Engineer: The target is the bacterial TnpV protein: MNQYGRFAEQSWQTLAPARYAALEDPNHFFSTLGQEAQTRVVWLAEQMQGPDPTGETYWEKVGRLNAIRMQSEEIVRAEMLTPEPETTEEEDDENAGFDPQTSSILQLLMETHHAIHDKTGLIEDQ

The starting binder is an antibody Fv: VH: QVQLVQSGAEVRKPGASVKVSCKASGDTKRFLRASWVRQAPGQGLEWMGSILPVVGIPAYAQKFQGRVTITADESTSTAYMELSSLRSEDTAIYYCARKAGGEGGLASWGKGTLVTVSS VL: DIQMTQSPSTLSASIGDRVTITCRASEGIGGNVAWYQQKPGKAPKLLIYKASLLESGAPSRFSGSGSGTDFTLTISSLQPDDFATYYCQQDYDEIATFGGGTKLEIK

This is the structural model for those sequences.
């Protein structure tokens, strides 16, 4: 199981525990998903690369390609590896039933998504 | 949850072009890929193409390559499909649809836009 | 583009029947199949994704199976609300493809 499969499994365990528990073969499911994600990351990075800028140095190209790969990975994590959050139940009591651990985990995952998206400005800051 | 609002019905003559819009609201960050699907009267579903709006990268079905252009405006959460060189066979309902992140399948659909091509 | 061959094109069945609809991909697609239900005048509704995962809100009498090239949608006990047209879709690469559809009619 590659890094994308491990990421997806952790995301499902956190965001979609009921759907995770219903999987017949989680190891096969996430190993397959991870391989598909790796293929998609490479393909998307190639689509985003385009022609080399005129006068680009070696180290400028290394930096640009790394930034493109990081953006491609963020897109694939969002599109393929991060499931829709399951609701934390129908409890609406502001003093009871609140689960700060679940809410904090969901908020952290969403903040990481947005922060990575915002920090892809390295590709856009020319 | 994402909601998809499509532009209104269109009537065109053969040889013209049409551009249909699809505005997303709600959880747009989890529904990254916008797709266009059409259905002619009495016919099945036909996938036309898709776009990743954040990077503007489209993909097209071979049948529509050269006639369809799919674009997006991320600042307004709107995707567009333009079909050129219209024929009577292009009379159909045109749907936009979005895929839920991490799940697969087109989980959210617009209500469709009727495009009528008549001489 | 990957072709999806769906069969039968029309299926007549009675309430309570077990119904099976099939799709075959022109090449291996893993488990990257979705199934949709469509009623006249409405947009399609997602039922199954990743070949076997039930969409939220879809009835549990719907199930999907298959991997590689051969896939099935099963309705375990047909209900009146299930008379509709069903489509499979592959979503393996950047180019998706629908099957031709199966119209499920009352016998």
């Amino acid at each position: 199981m590659n890094q994308y499969g491990r990421f997806a499994e952790q995301s499902w365990q956190t965001l979609a525990p009921a759907r995770y528990a219903a999987l017949e073969d989680p190891n096969h499911f996430f190993s397959t998903l991870g391989q598909e994600a790796q293929t998609r990351v490479v393909w998307l990075a190639e689509q985003m690369q385009g022609p080399d800028p005129t006068g680009e140095t070696y180290w400028e190209k290394v930096g640009r390609l790394n930034a493109i790969r990081m953006q491609s990975e963020e897109i694939v994590r969002a599109e393929m590896l991060t499931p829709e959050p399951e609701t934390t139940e129908e409890e609406d009591d502001e003093n009871a039933g609140f689960d700060p651990q679940t809410s904090s985990i969901l908020q952290l995952l969403m903040e990481t998504h947005h922060a990575i998206h915002d920090k892809t400005g390295l590709i856009e800051d020319q | 949850q994402v909601q998809l609002v499509q532009s209104g019905a269109e009537v065109r003559k053969p040889g013209a072009s049409v551009k249909v819009s699809c505005k997303a609201s709600g959880d747009t960050k989890r529904f990254l890929r916008a797709s266009w699907v059409r259905q002619a009267p009495g016919q099945g579903l036909e996938w036309m193409g898709s776009i990743l709006p954040v990077v503007g990268i489209p993909a097209y079905a071979q049948k529509f390559q050269g006639r369809v252009t799919i674009t997006a405006d991320e600042s307004t959460s709107t995707a567009y499909m333009e079909l050129s060189s219209l024929r009577s066979e292009d009379t159909a309902i045109y749907y936009c649809a979005r895929k839920a992140g991490g799940e697969g399948g087109l989980a959210s659909w617009g209500k469709g836009t009727l495009v009528t091509v008549s001489s | 583009d990957i072709q999806m061959t769906q069969s039968p094109s029309t299926l007549s069945a009675s309430i309570g029947d077990r119904v099976t609809i099939t799709c075959r991909a022109s090449e291996g697609i893993g488990g990257n199949v979705a199934w949709y239900q469509q009623k006249p005048g409405k947009a399609p509704k997602l039922l199954i994704y990743k070949a076997s995962l039930l969409e939220s809100g879809a009835p549990s009498r719907f199930s999907g199976s298959g991997s590689g090239t051969d896939f099935t949608l099963t309705i375990s006990s047909l209900q009146p609300d299930d008379f509709a047209t069903y489509y499979c879709q592959q979503d393996y690469d950047e180019i998706a493809t629908f099957g031709g559809g199966t119209k499920l009619e009352i016998k």

Where do they meet?

Analyst: Mostly along the target's helices. Heavy CDR-H2 covers hydrophobic L44, M48 and I75, while heavy R33 forms a salt bridge with the target's E79. Light N32 and K50 engage the target's E36, and light E94 pairs with its R40. Numbering is sequential along each chain, and residues without a heavy or light label belong to the target. None of these binders has been made or assayed, so structures and outcomes alike are computed.

Engineer: What comes of heavy K29R/I57V with light Y92F/D93G?

Analyst: Predicted affinity holds about level, so the start remains the running best. The shorter heavy V57 gives up M48 for W43 and L44, light F92 rests against E36, and light G93 hydrogen-bonds to R40 through its backbone. But the pose shifts and heavy G102 loses its backbone bond to E79, so gains and losses may cancel.

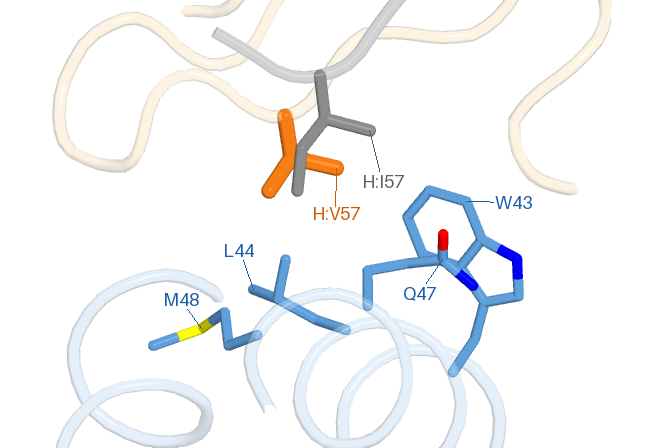
Heavy I57V near W43, L44, Q47 and M48, with the old side chain gray, the new one orange and target residues blue. The close-ups each come from a single predicted structure, whose polar contacts are dashed; only those that persist from model to model count as bonds in the text.

Engineer: And heavy R30P/R33P/I57V with light E94D?

Analyst: The modelled interface deteriorates sharply, and no reliable pose emerges. Heavy R30 had hydrogen-bonded to the T82 and P83 backbone, and heavy R33 had paired with E79. Proline can do neither and also constrains the backbone, which plausibly contributes.

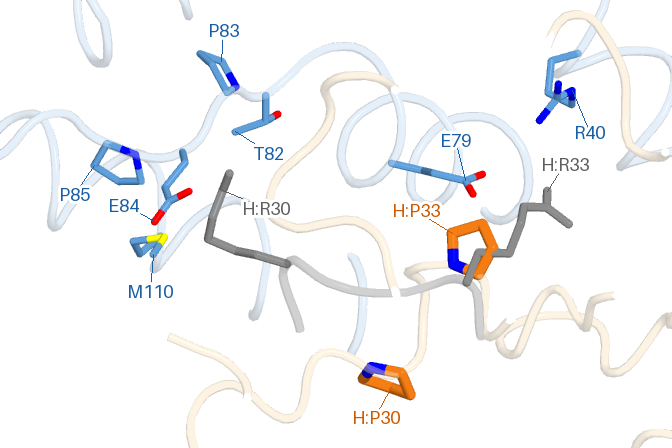
Heavy R30P/R33P laid onto the earlier pose, near R40, E79, T82 and P83.

Engineer: How about heavy L52I/I57V/E103R?

Analyst: It ties in the prediction, and the start stays. Heavy I52 keeps the leucine's contacts with L44 and I75. In a shifted pose, the charge reversal at heavy 103 trades a salt bridge with R19 for one with E36, but puts arginine near the like-charged R40, perhaps an even exchange.

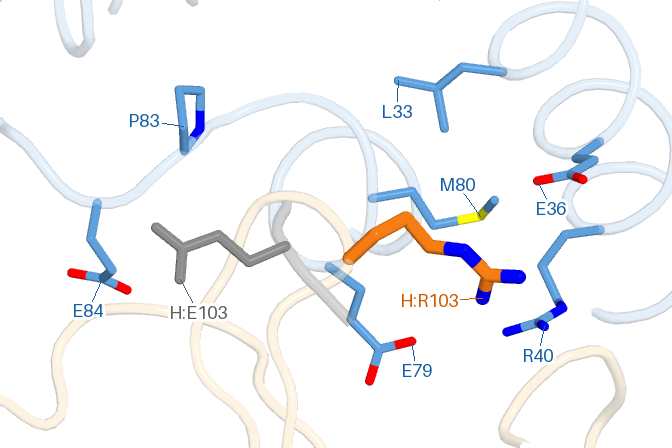
Heavy E103R with E36, R40, E79 and M80.

Engineer: Next is heavy L32Y with light L53V/Y92I.

Analyst: Predicted affinity falls. Light V53 adds W12 and R19 to its contact with F29, but heavy Y32 no longer reaches E79. As the pose shifts, heavy V55 leaves I75, heavy I57 leaves M48 and heavy G102 loses its bond to E79, which probably outweighs the gain.

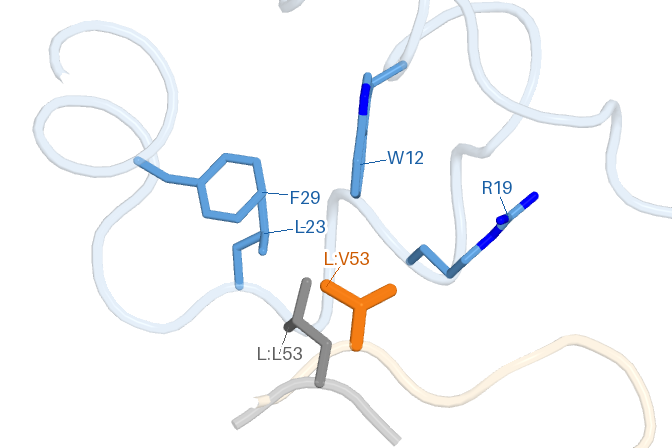
Light L53V among W12, R19, L23 and F29.

Engineer: What about heavy L52I/K99Q/A100R with light L53F?

Analyst: The modelled interface improves, making this the running best. Heavy Q99 hydrogen-bonds to the E79 backbone, where lysine made no lasting contact, and heavy R100 reaches E84, though it sits near the positive R19. Light F53 moves from F29 to W12, R19 and L23, a surface suited to an aromatic ring. Heavy I52 keeps its contacts and was already part of a tied round, so the other substitutions are likelier contributors.

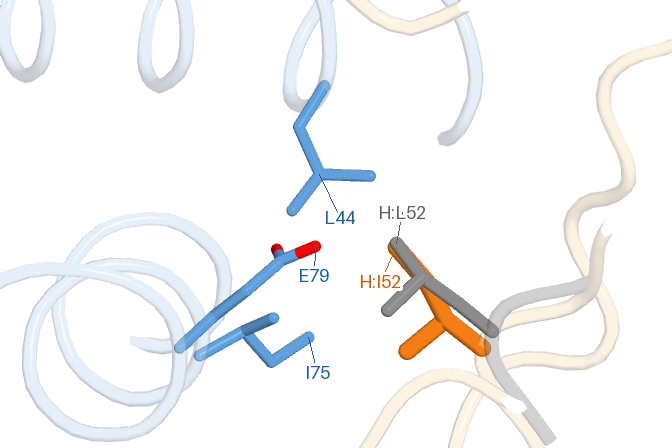
Heavy L52I beside L44, I75 and E79.

Engineer: From there, heavy G101R/E103Q with light G30N?

Analyst: This comes out ahead in the prediction and is carried forward. Light N30 touches T32 and hydrogen-bonds to E36, which glycine did not. Heavy R101 lies against A78, and heavy G102 regains its backbone bond to E79. Heavy Q103 surrenders the R19 salt bridge, but heavy R100 no longer crowds R19. The credit cannot be divided among them.

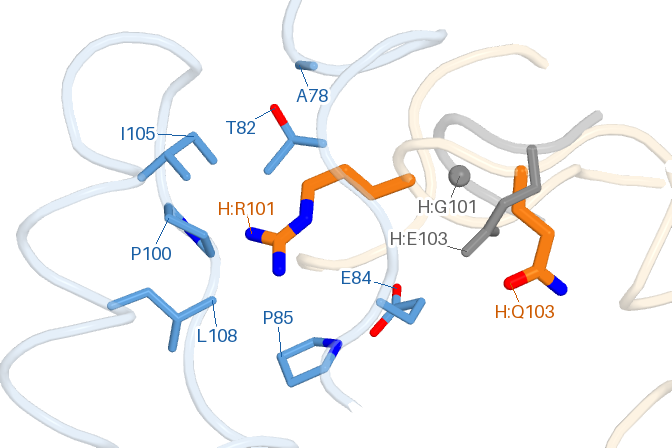
Heavy G101R/E103Q with A78, T82, E84 and P85.

Engineer: Now heavy K29R/I52T with light K50E/Y92I.

Analyst: Predicted affinity falls steeply, despite a new salt bridge from heavy R29 to E84. The pose shifts, and heavy T52 exchanges its contact with L44 for a hydrogen bond to R40. Light K50E puts an acid where lysine had been near E36, so repulsion is one possible cause.

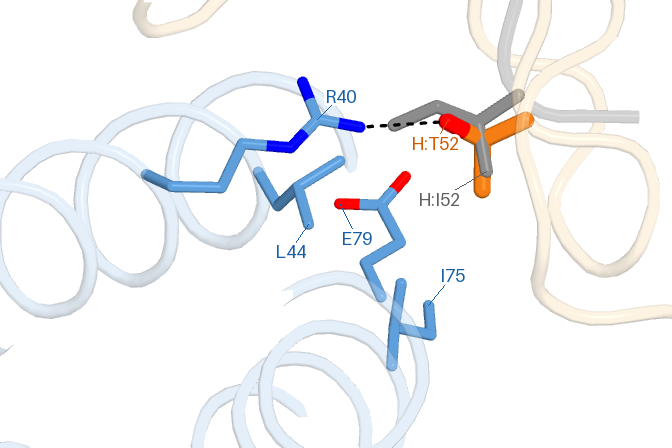
Heavy I52T with R40, L44, I75 and E79.

Engineer: What does heavy R30K/R33Y/R101N/G102S do?

Analyst: It lands far behind in the prediction, with no trustworthy placement. Tyrosine cannot reproduce heavy R33's salt bridge to E79. Heavy G102 had bonded backbone to backbone with A78, E79 and T82, a close approach that may depend on glycine's small size and flexibility.

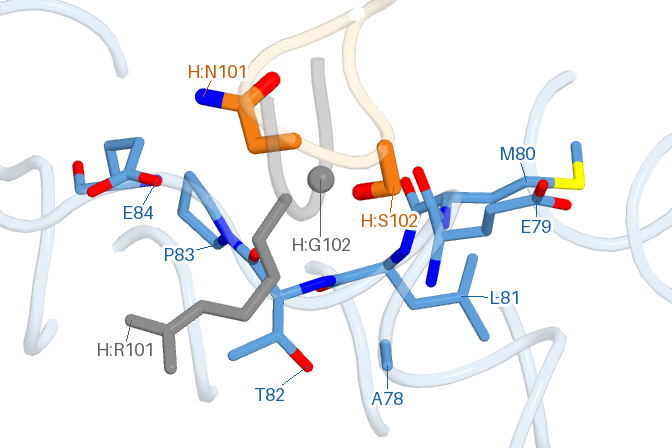
Heavy G102S/R101N laid onto the earlier pose, near A78, E79, T82 and E84.

Engineer: And heavy R33S/R100S with light F53M/Y92W?

Analyst: The modelled interface deteriorates badly, and the pose is too uncertain to read. The serines remove the arginines that met E79 and E84, while light M53 lacks the ring that lay against W12, R19 and L23. Any of these losses could matter.

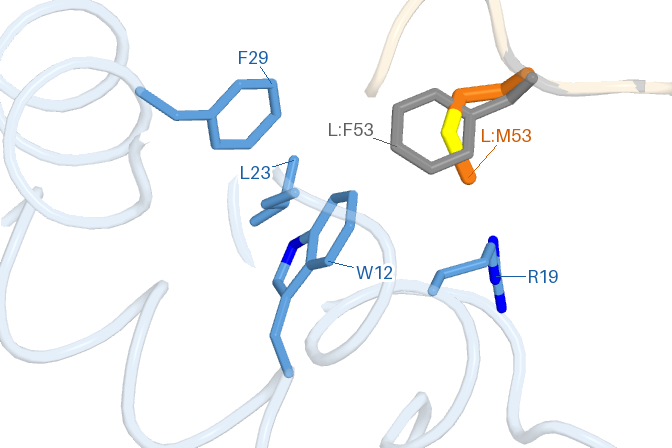
Light F53M laid onto the earlier pose, with W12, R19, L23 and F29.

Engineer: Take heavy R30K/L32K with light N30D/F53W.

Analyst: Predicted affinity drops a long way. Light D30 replaces a hydrogen bond to E36 with a like charge beside it, the bulkier light W53 loses W12, and heavy K32 largely withdraws from A78 and E79. The shifted pose gains salt bridges from heavy K30 to E84 and light K50 to E36, apparently too little compensation.

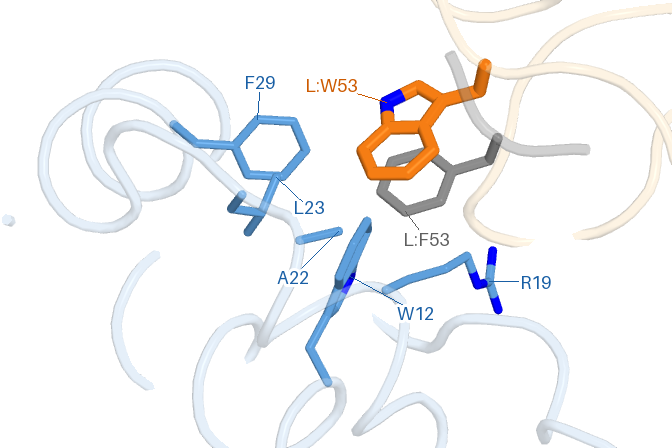
Light F53W with W12, R19, L23 and F29.

Engineer: How does heavy D27P/K29Y/R33K with light N32Y fare?

Analyst: It finishes well behind in the prediction and binds in a different modelled pose. Light Y32 still hydrogen-bonds to E36, and heavy P27 and Y29 contribute little contact. Heavy K33 stays near R40 but loses the E79 salt bridge, suggesting that positive charge alone may not replace arginine's shape and reach.

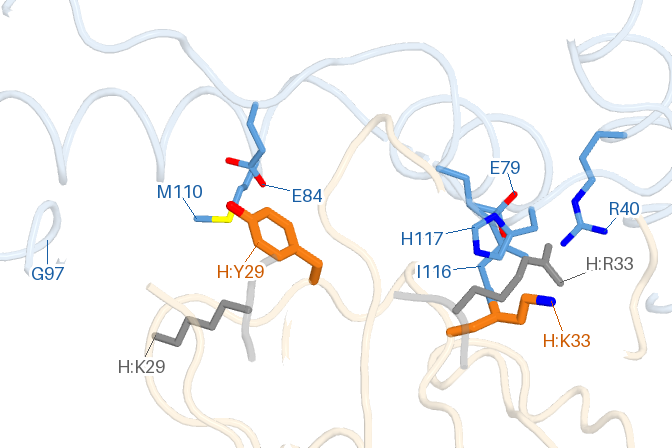
Heavy R33K/K29Y with R40, E79 and E84.

Engineer: Then heavy L32F/R33F/Q99T/G102P?

Analyst: The modelled interface deteriorates severely, leaving no dependable pose. All of these positions had contacted E79. Phenylalanine cannot pair with its charge, threonine is shorter than glutamine, and proline has no backbone NH to donate, so the hold on E79 probably unravels.

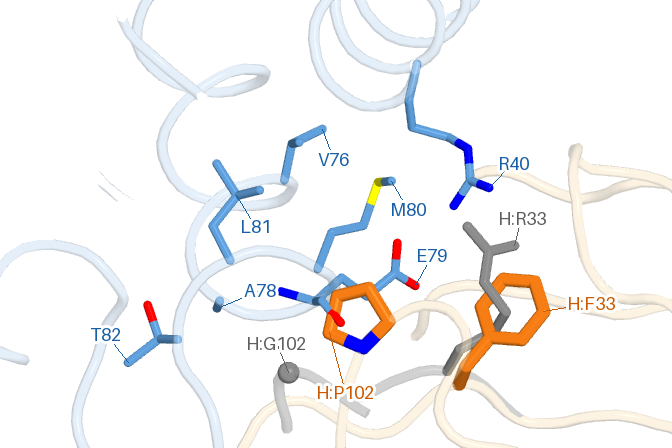
Heavy G102P/R33F laid onto the earlier pose, near R40, A78 and E79.

Engineer: What about heavy K29S/I52Q/I57V with light A96W?

Analyst: Predicted affinity rises, and this becomes the running best. Heavy Q52 leaves L44 but keeps I75 and adds a hydrogen bond to E79, while heavy V57 drops M48 and still covers W43, L44 and Q47. With the pose shifted, light K50 pairs with E36, and light E94 loses contact with R40. Heavy S29 and light W96 make no lasting target contact. The glutamine is a plausible contributor, though nothing isolates it.

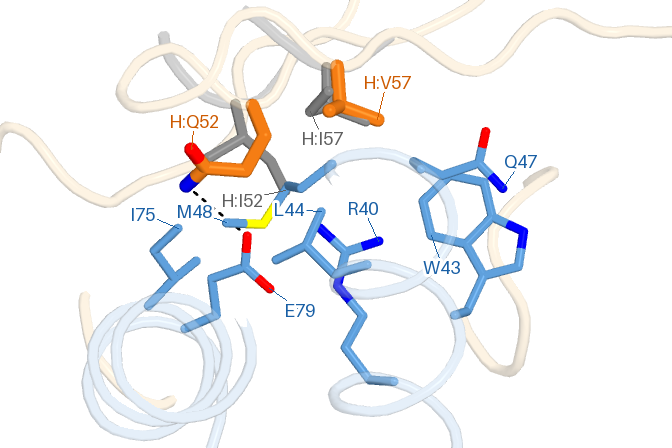
Heavy I57V/I52Q with W43, L44, Q47, I75 and E79.

Engineer: Next comes heavy F31Y/G102K with light F53W/Y92Q.

Analyst: This trails by a wide margin in the prediction, with no credible pose. Heavy F31 had nestled against E74, I75 and A78, where an added hydroxyl might not fit. The round also replaces the backbone-bonding heavy G102 and enlarges light F53, so the cause stays open.

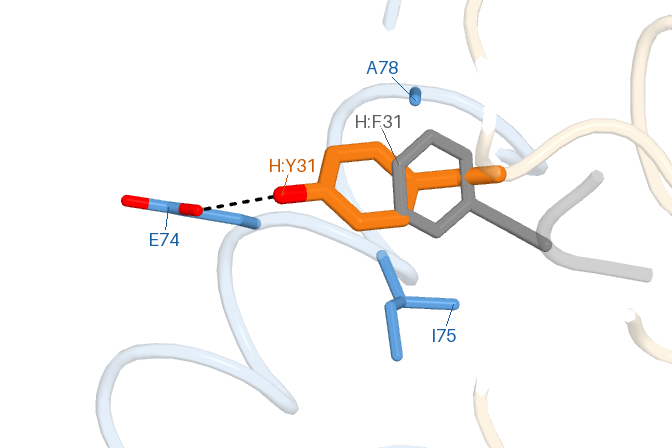
Heavy F31Y beside E74, I75 and A78.

Engineer: And heavy Q52L/R101T with light Y49I/S56D?

Analyst: The modelled interface deteriorates. Heavy L52 recovers L44 but cannot hydrogen-bond to E79, and heavy T101 bonds to E84 but loses A78. Light I49, in the framework, forfeits the tyrosine's hydrogen bond to R19, and light D56 only grazes T87. The lost polar contacts may explain the decline.

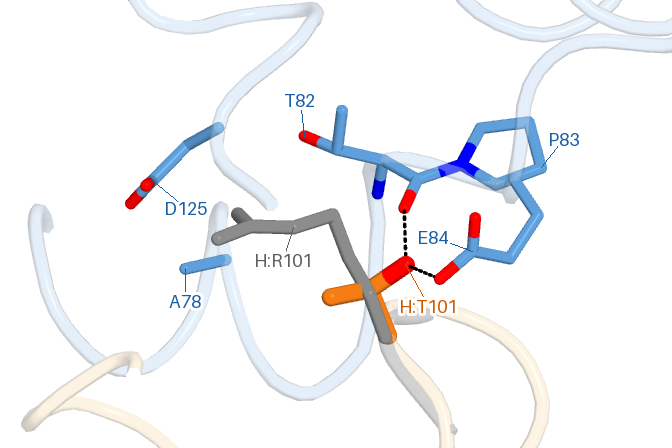
Heavy R101T with A78, T82, P83 and E84.

Engineer: What follows from heavy R100P/R101Y with light F53M/S56D?

Analyst: Predicted affinity falls sharply, and the binder cannot be placed with confidence. Heavy R100 had little contact, but proline there could distort the loop carrying heavy Q99 and G102. The arginine against A78 and E84 also goes, as does the ring at light 53.

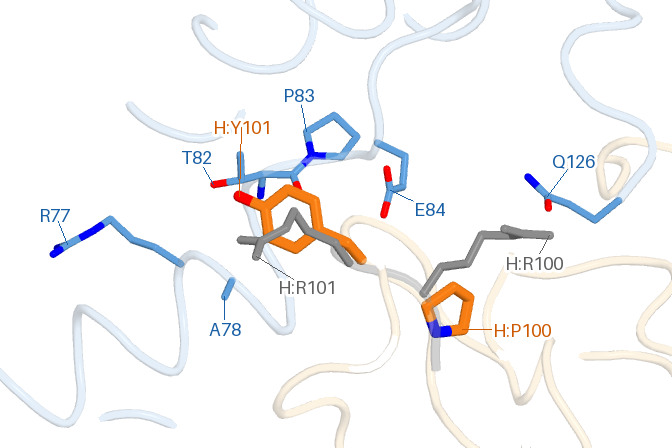
Heavy R101Y/R100P laid onto the earlier pose, near A78, T82 and E84.

Engineer: How about heavy G102Y with light Y49M/Y92K/E94L?

Analyst: It comes out far behind in the prediction. Heavy Y102 keeps the E79 backbone bond and reaches W12, F29, L33 and M80, while light L94 adds R40 to W43. Yet heavy 102 loses its bond to A78, light M49 leaves R19, light K92 leaves E36, and the untouched heavy R33 loses its E79 salt bridge. Extra hydrophobic contact seems a poor trade for those.

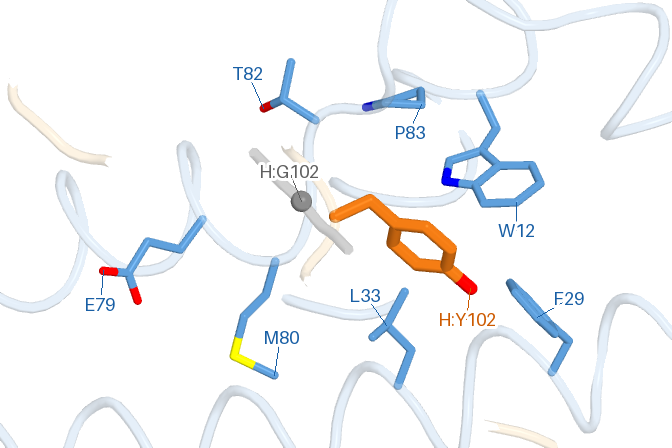
Heavy G102Y with W12, F29, L33, E79 and M80.

Engineer: Which design is best overall?

Analyst: The one carrying heavy K29S/L52Q/I57V/K99Q/A100R/G101R/E103Q and light G30N/L53F/A96W. It is far ahead of the start in the prediction, with a confidently modelled interface.

Its sequence is: VH: QVQLVQSGAEVRKPGASVKVSCKASGDTSRFLRASWVRQAPGQGLEWMGSIQPVVGVPAYAQKFQGRVTITADESTSTAYMELSSLRSEDTAIYYCARQRRGQGGLASWGKGTLVTVSS VL: DIQMTQSPSTLSASIGDRVTITCRASEGINGNVAWYQQKPGKAPKLLIYKASFLESGAPSRFSGSGSGTDFTLTISSLQPDDFATYYCQQDYDEIWTFGGGTKLEIK

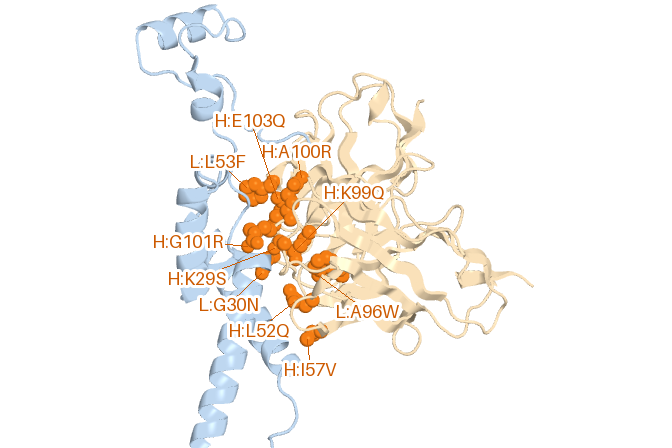
The whole final complex, with the target pale blue, the binder pale orange and side chains that differ from the start as orange spheres.

Engineer: So what does this target want from a binder?

Analyst: The predictions favor a polar network around E79: arginine at heavy 33 for the salt bridge, glutamines at heavy 52 and 99 for hydrogen bonds, and glycine at heavy 102 against the backbone, with heavy R101 spanning A78 and E84. At E36 they favor donors and positive charge, supplied by light N30, N32 and K50. The hydrophobic surfaces suit heavy F31 and valines at heavy 54, 55 and 57 over the region from W43 to I75, and phenylalanine at light 53 against W12, L23 and F29, with light Y49 bonding to R19.

They disfavor replacing heavy R33 or G102, swapping light F53 for methionine or tryptophan, placing acids near E36, and putting proline in the contacting heavy loops. Since substitutions always came in groups, these are patterns across rounds, and each position's separate effect remains an inference.